# Substitutions in a minibinder against a Xanthomonadaceae DUF6881 domain

The binder covers a surface of strands and loops on a DUF6881 domain-containing protein from Xanthomonadaceae. A cluster of acidic side chains lies beside exposed aromatic ones, with a long loop of mixed polar and hydrophobic residues nearby.

Target sequence: MKYVKVKWIHDFLDEPIELYSELDDQLWEKRKIEIYADGRRDFASKAQSSGSAKLSICQLPPSAEISLDPQFIVLPLSAKSFEELWSAAVGRVAK

Starting binder, 80 residues: SASYVEEFYRQFIRPGFVSKKTREAFGPFLEELKGLSLEEVRERLKEILSDPEKREEFKRRLSGVMRPDVLEEFIEEVLQ

Folding the sequences together gives this model.
Amino acid sequence: MKYVKVKWIHDFLDEPIELYSELDDQLWEKRKIEIYADGRRDFASKAQSSGSAKLSICQLPPSAEISLDPQFIVLPLSAKSFEELWSAAVGRVAK
Amino acid sequence: SASYVEEFYRQFIRPGFVSKKTREAFGPFLEELKGLSLEEVRERLKEILSDPEKREEFKRRLSGVMRPDVLEEFIEEVLQ
Repeated sequence: MKYVKVKWIHDFLDEPIELYSELDDQLWEKRKIEIYADGRRDFASKAQSSGSAKLSICQLPPSAEISLDPQFIVLPLSAKSFEELWSAAVGRVAK
Repeated sequence: SASYVEEFYRQFIRPGFVSKKTREAFGPFLEELKGLSLEEVRERLKEILSDPEKREEFKRRLSGVMRPDVLEEFIEEVLQ
């Protein structure tokens, strides 16, 4: 699995400002976390989701291509950090 | 739950969060949708996918670049 964090610079209220992705070796998204400017978190996987979050309908671009667009900032993400964020997001919704 | 049309809009139209390969495969349809709002994209997709010949071309171009289990569900959502 590969893990990527993307900051998305925009003025929309209805789009996330940070996206966290768990990807397979072909860049298909397996899990996603979306964070909005107001602190709302949404998540998606094949098994469960919250809010308007959905798994990417296409392979994600390679990080170098994402970085060509200045509205995106690609940052390193560890599996441990992703798992902590995932558990917190899912736990908040579950009960 | 989340809408496939909304995720399509986010990925292909605003801000266009797809690979160059995927964007080029879909190219002619993206030119028709460029600059439209979400509601305008919904209407234009409905027009496109209501035409059998355009629907088959849409499927052909997205085959192999859109998640296989999503393409038919996407079309059903647009045409419902």

All structures and effects described here are computed, not measured, and are assessed where the two proteins meet. Each trial makes one substitution in the binder and is compared with the running best, initially the starting design.

## The end of helix 1 and the target's W8 region

The predicted call for P15G is that binding goes up. The binder's loop proline packs on target W8, whereas glycine gives up that contact and makes a backbone hydrogen bond to target Q71. A more flexible loop may settle better against this surface. P15G is carried forward.

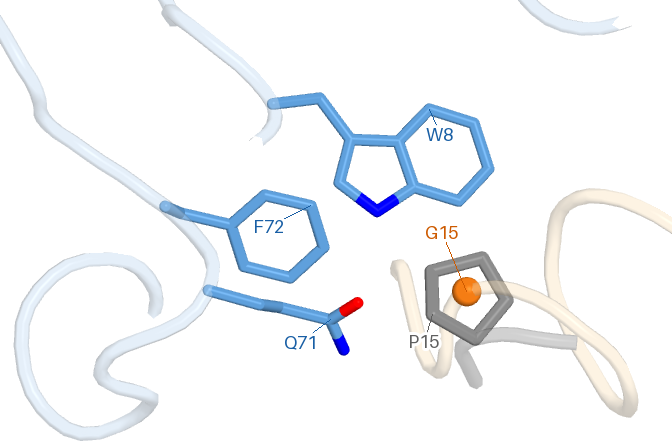
P15G near target W8, Q71 and F72, with the old side chain gray, the new one orange and target residues blue. Here and below, any dashes link polar atoms that lie close in one sampled model; the text counts only contacts that most of the models share.

R10K is expected to weaken binding. In helix 1, arginine packs on target W8 and P16 and forms salt bridges with E15 and E34, while lysine only grazes target E15 and S52. Positive charge alone seems insufficient without the reach and broad guanidinium group of arginine.

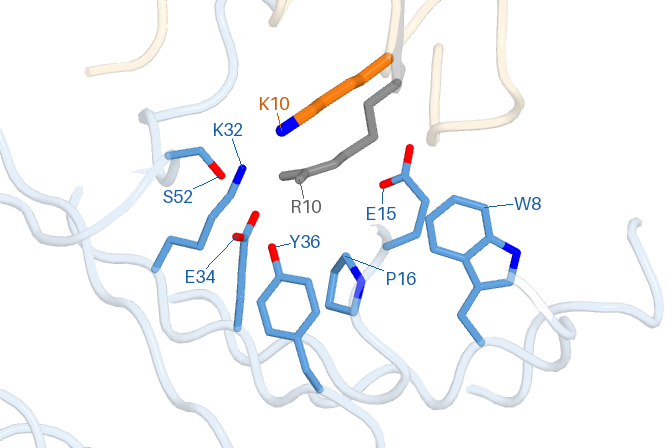
R10K among target W8, E15, P16, E34 and S52.

Variant R14Y behaves in the model as a compromised binder. Arginine, at the end of helix 1, lies against target W8, F12 and E15 and pairs with D14 and E15. Tyrosine keeps the packing on F12 and E15 but loses W8 and the salt bridges.

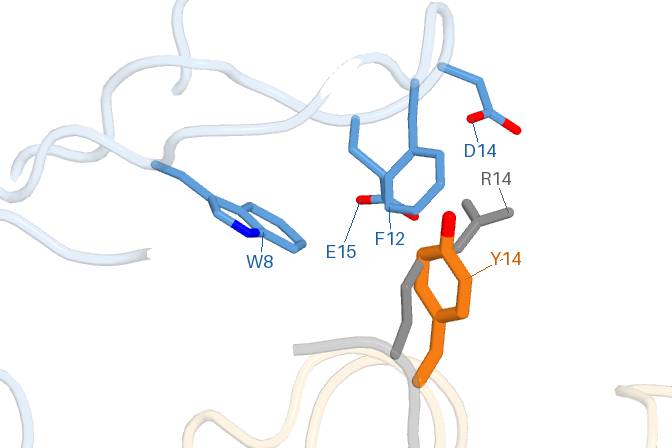
R14Y beside target W8, F12, D14 and E15.

Introducing R14S is predicted to lower binding. Serine loses the packing as well as the salt bridges and merely brushes target E15. With both a large and a small neutral residue falling short, charge pairing probably matters here.

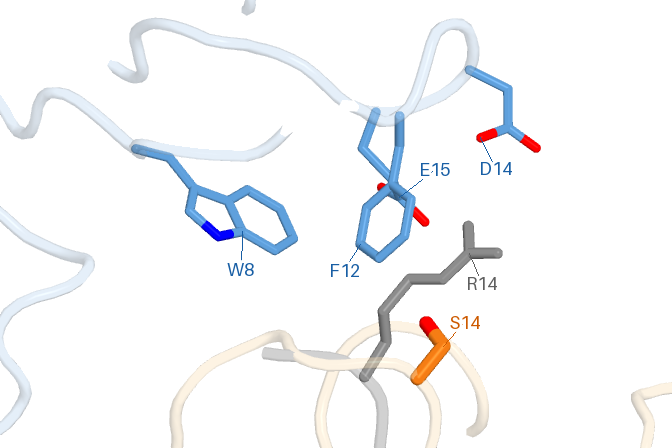
R14S with target W8, F12, D14 and E15.

## The flanks at target W28 and K54

By the model's reckoning, R67P binds about as well as the running best, which stays unchanged. This loop arginine rests on target W28, close to the like charge of K30. Proline keeps the W28 contact, and removing the charge brings no evident benefit.

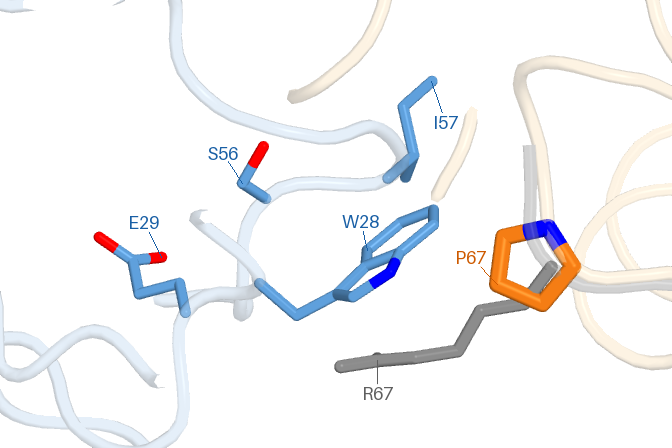
R67P near target W28, E29, S56 and I57.

Judged against the running best, the predicted hold of A2S is neither firmer nor looser. Alanine, near the binder's N-terminus, packs on target S52 and K54, while serine has no stable contact. That packing appears to contribute little, and alanine stays.

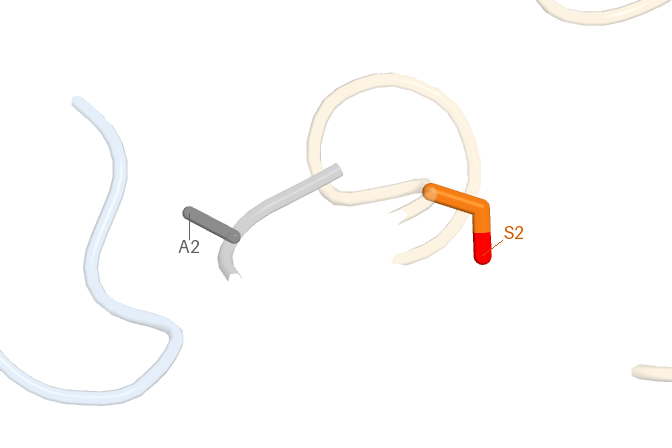
A2S, with the old binder overlaid on the new pose and no target residue near enough to draw.

For E7D, the computed call is that binding falls sharply. The helix 1 glutamate forms a salt bridge with target K32 and packs on K54 and I57, but aspartate retains only the K54 contact. Binder R10 also leaves target W8 and P16. Although the charge is conserved, a side chain one methylene shorter apparently cannot span the gap.

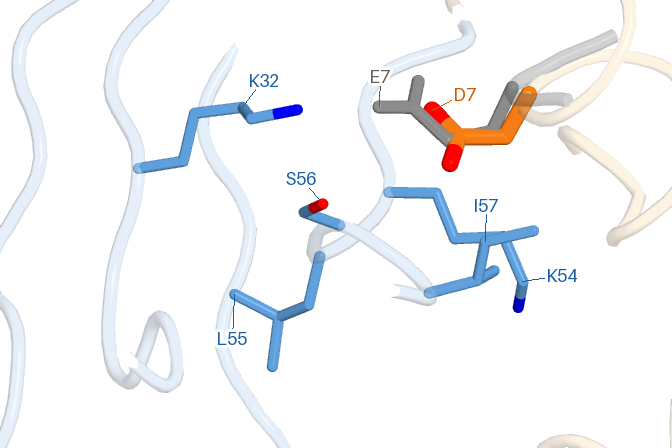
E7D beside target K32, K54 and I57.

## The acidic patch and the target's E65 rim

The expectation is that G16R strengthens binding. The loop glycine scarcely reaches target F72, whereas arginine packs on target W8 and P16 and forms salt bridges with E15 and E34, despite nearby K32. Binder R10 yields its place on W8 and P16 and gains a hydrogen bond to target S52. Filling this space probably helps, and G16R joins P15G in the running best.

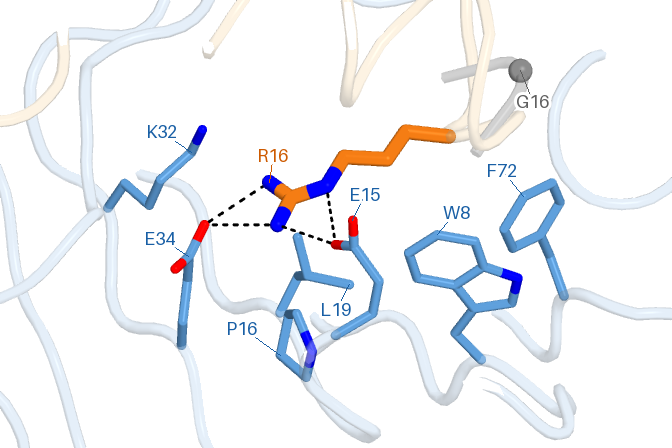
G16R among target W8, E15, P16, K32 and E34, with the old binder overlaid on the new pose.

Variant K20A behaves in the model as the equal of the running best and is not adopted. This helix 2 position hydrogen bonds to target E65 through its backbone, which alanine does just as lysine does.

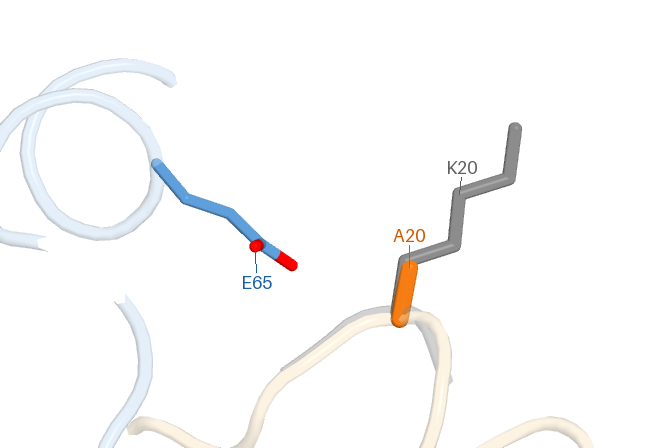
K20A next to target E65.

Introducing R10L is predicted to lower binding greatly. Binder R10 now combines its salt bridges to target E15 and E34 with hydrogen bonds to Y36 and to the side chain and backbone of S52. Leucine can supply none of these and has only a glancing contact with E15.

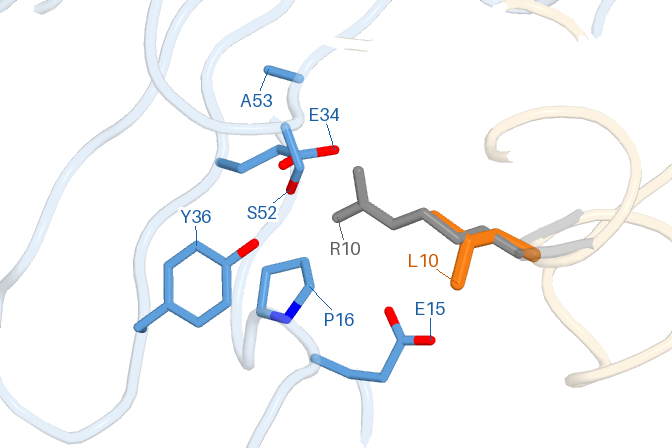
R10L facing target E15, E34, Y36 and S52.

By the model's reckoning, R10V is a weaker binder than the running best. Valine loses the same polar network but packs on target W8 and E15, and binder R16 gains contact with target L19. This packing may explain why the loss is smaller than with leucine.

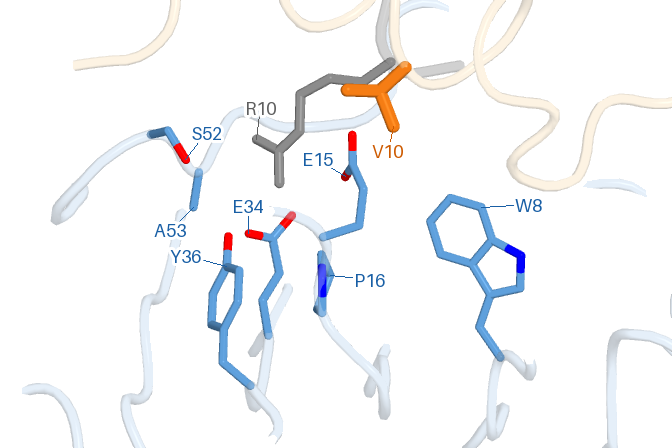
R10V near target W8, E15, E34, Y36 and S52.

## The target loop from S56 to P61

Judged against the running best, S19R has a firmer predicted hold. The binder's loop serine touches only target P61. Arginine keeps that contact, packs along Q59, and hydrogen bonds to Q59 and the backbone of L60. Its length seems to bring more polar partners within reach, without any salt bridge. S19R is carried forward with P15G and G16R.

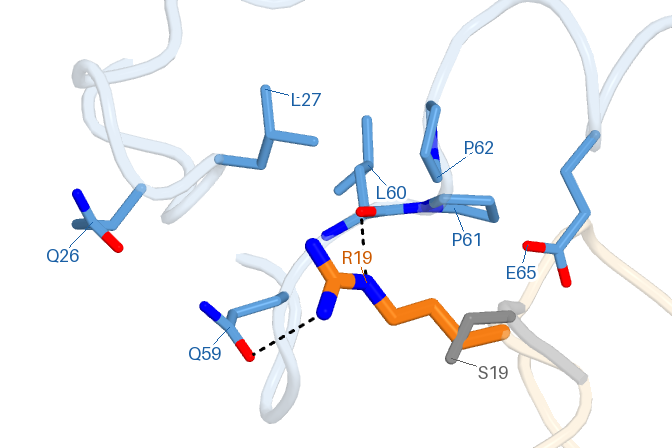
S19R alongside target Q59, L60 and P61.

The predicted call for Q11V is that binding goes down. The helix 1 glutamine packs on target S56 and hydrogen bonds to it and to the backbone of I57. Valine, shorter and nonpolar, keeps no lasting contact, which likely accounts for the loss.

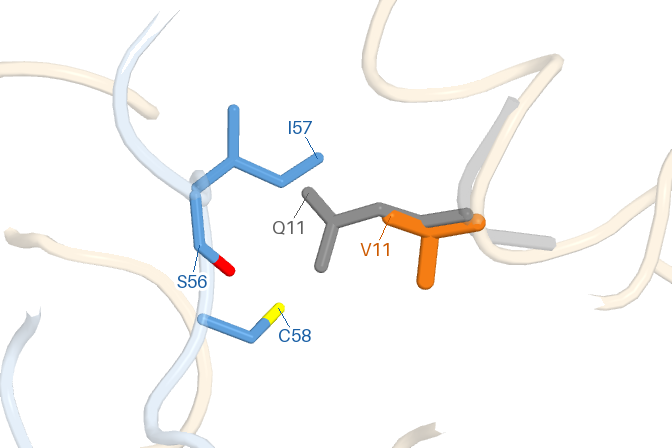
Q11V opposite target S56, I57 and C58.

## The surfaces around target W8, S52 and W28

R16L is expected to leave binding essentially unchanged. Leucine gives up the salt bridges to target E15 and E34 but still packs on W8 and adds L19. Binder R10 gains packing on target W8 and E15 while losing hydrogen bonds to Y36 and the S52 backbone. Nonpolar contact can apparently stand in for charge at position 16, though arginine is retained.

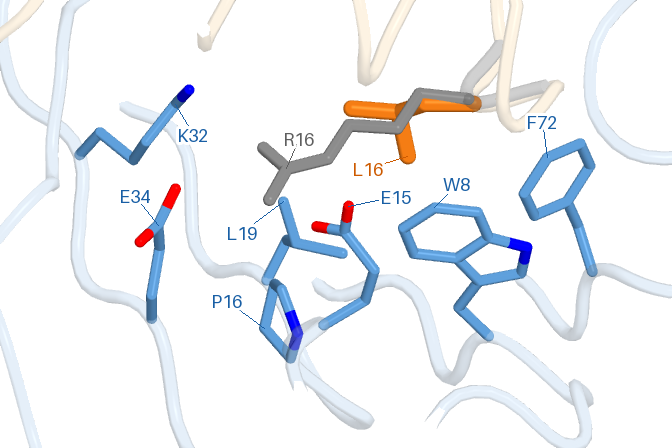
R16L among target W8, E15, L19 and E34.

Variant R10V, now tested with S19R present, behaves in the model as a compromised binder. Valine hardly touches target E15, and the arginine's salt bridges and hydrogen bonds are gone. Added packing by binder A2 and E7 evidently does not compensate.

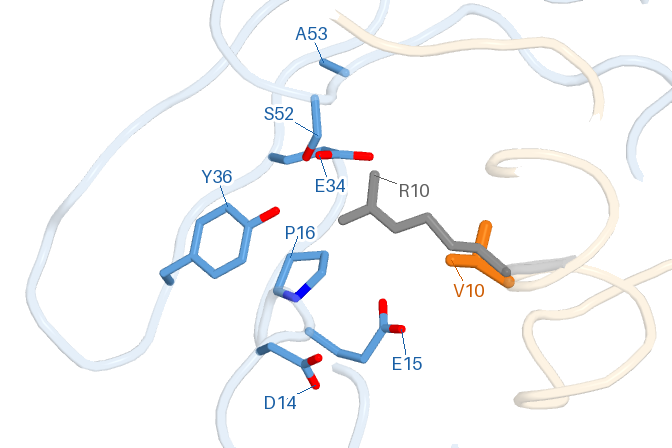
R10V with target E15, E34, Y36 and S52.

Introducing R67Y is predicted to leave binding intact. Tyrosine packs on target W28 as arginine does, adds a hydrogen bond to it and removes the like charge near K30. These apparent gains make no clear difference, so arginine stays.

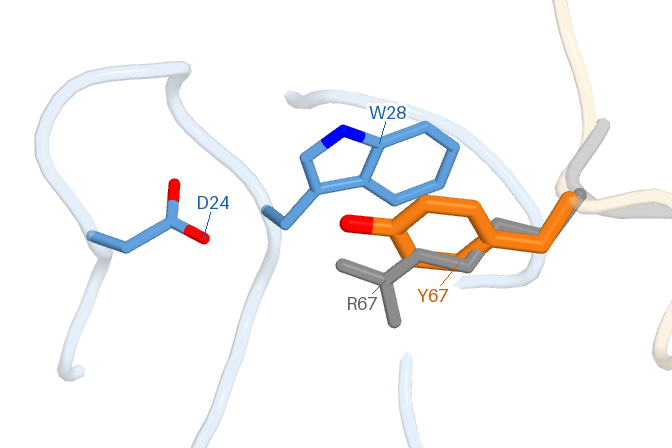
R67Y beside target D24 and W28.

By the model's reckoning, A2S on this later background is as good a binder as the running best. Alanine here packs only on target K54, while serine touches both S52 and K54. The extra contact seems as unimportant as the earlier loss, and the substitution is not kept.

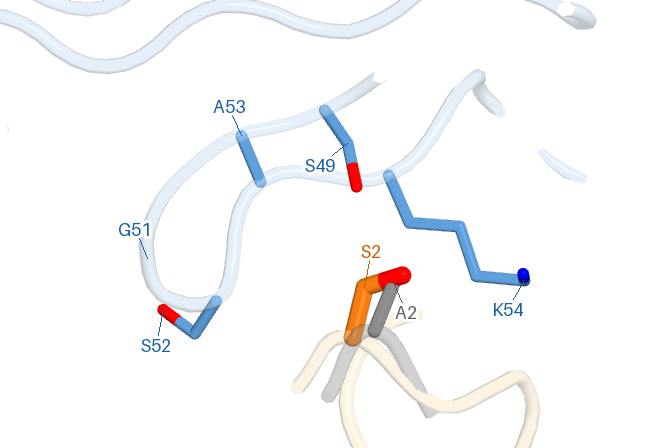
A2S near target S52, A53 and K54.

Judged against the running best, R16P has a looser predicted hold. Proline loses the packing on target W8 and P16 along with the salt bridges, and only skims D69 and F72. Binder R10 moves onto W8 and P16, losing its hydrogen bonds to target Y36 and S52. Since leucine is tolerated, lost packing or a constrained backbone is a likelier cause than lost charge.

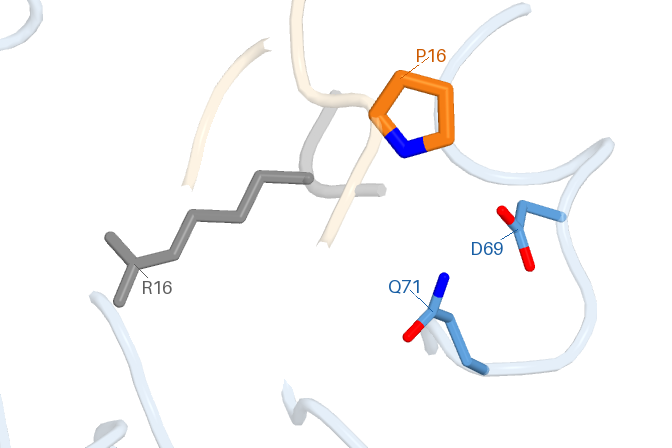
R16P near target D69 and Q71, with the old binder overlaid on the new pose.

For M66Y, the computed call is that binding goes down. Methionine and tyrosine both pack on target I57 from this binder loop, and neighbouring R67 even gains contacts with target L55 and the E29 backbone. The contacts do not explain the decline.

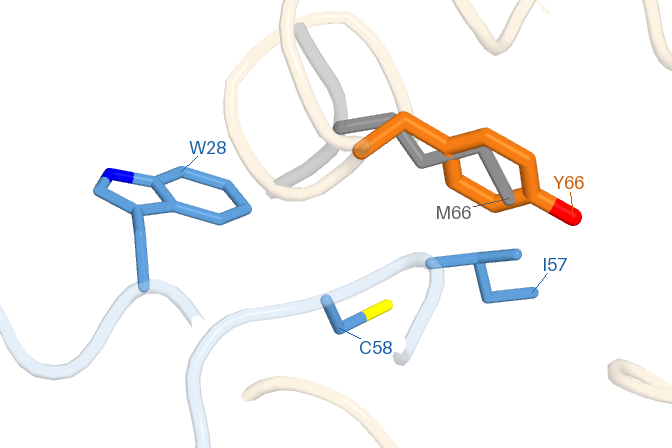
M66Y near target W28, I57 and C58.

## The interface as a whole

The best design is P15G+G16R+S19R, which has a confidently modelled interface and is predicted to bind far better than the starting design.

Final binder: SASYVEEFYRQFIRGRFVRKKTREAFGPFLEELKGLSLEEVRERLKEILSDPEKREEFKRRLSGVMRPDVLEEFIEEVLQ

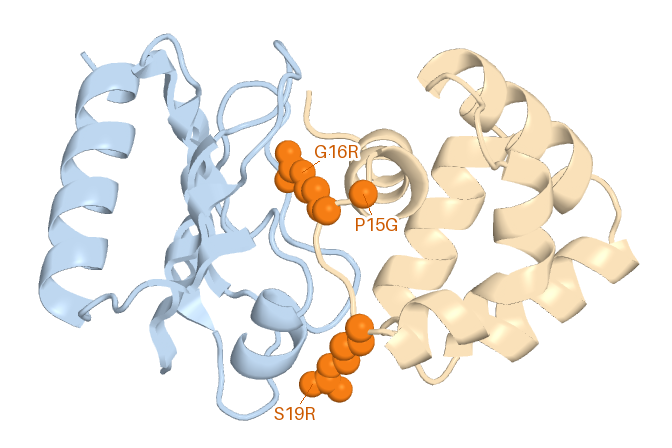
The final complex, with the target pale blue, the binder pale orange and side chains that differ from the start shown as orange spheres.

The predictions favor long polar side chains along binder helix 1. These are glutamate at 7 to reach target K32, arginine at 10 for E15, E34, Y36 and S52, glutamine at 11 for S56 and the I57 backbone, and arginine at 14 for D14 and E15. In the following loop, they favor glycine over proline at 15, arginine or leucine at 16 to cover target W8, and arginine at 19 to engage target Q59 through P61.

Binder Y4, F8, M66 and V70 pack around target I57, and binder F17 lies against a hydrophobic patch that includes target L19, L60, I66 and F72. Of these binder residues, only M66 is varied in the trials. Positions 2, 20 and 67 tolerate the replacements tried. The predictions argue against proline at 16, tyrosine at 66, and shortening or neutralizing the helix 1 side chains that reach the target's polar groups, even by substitutions as conservative as E7D or R10K.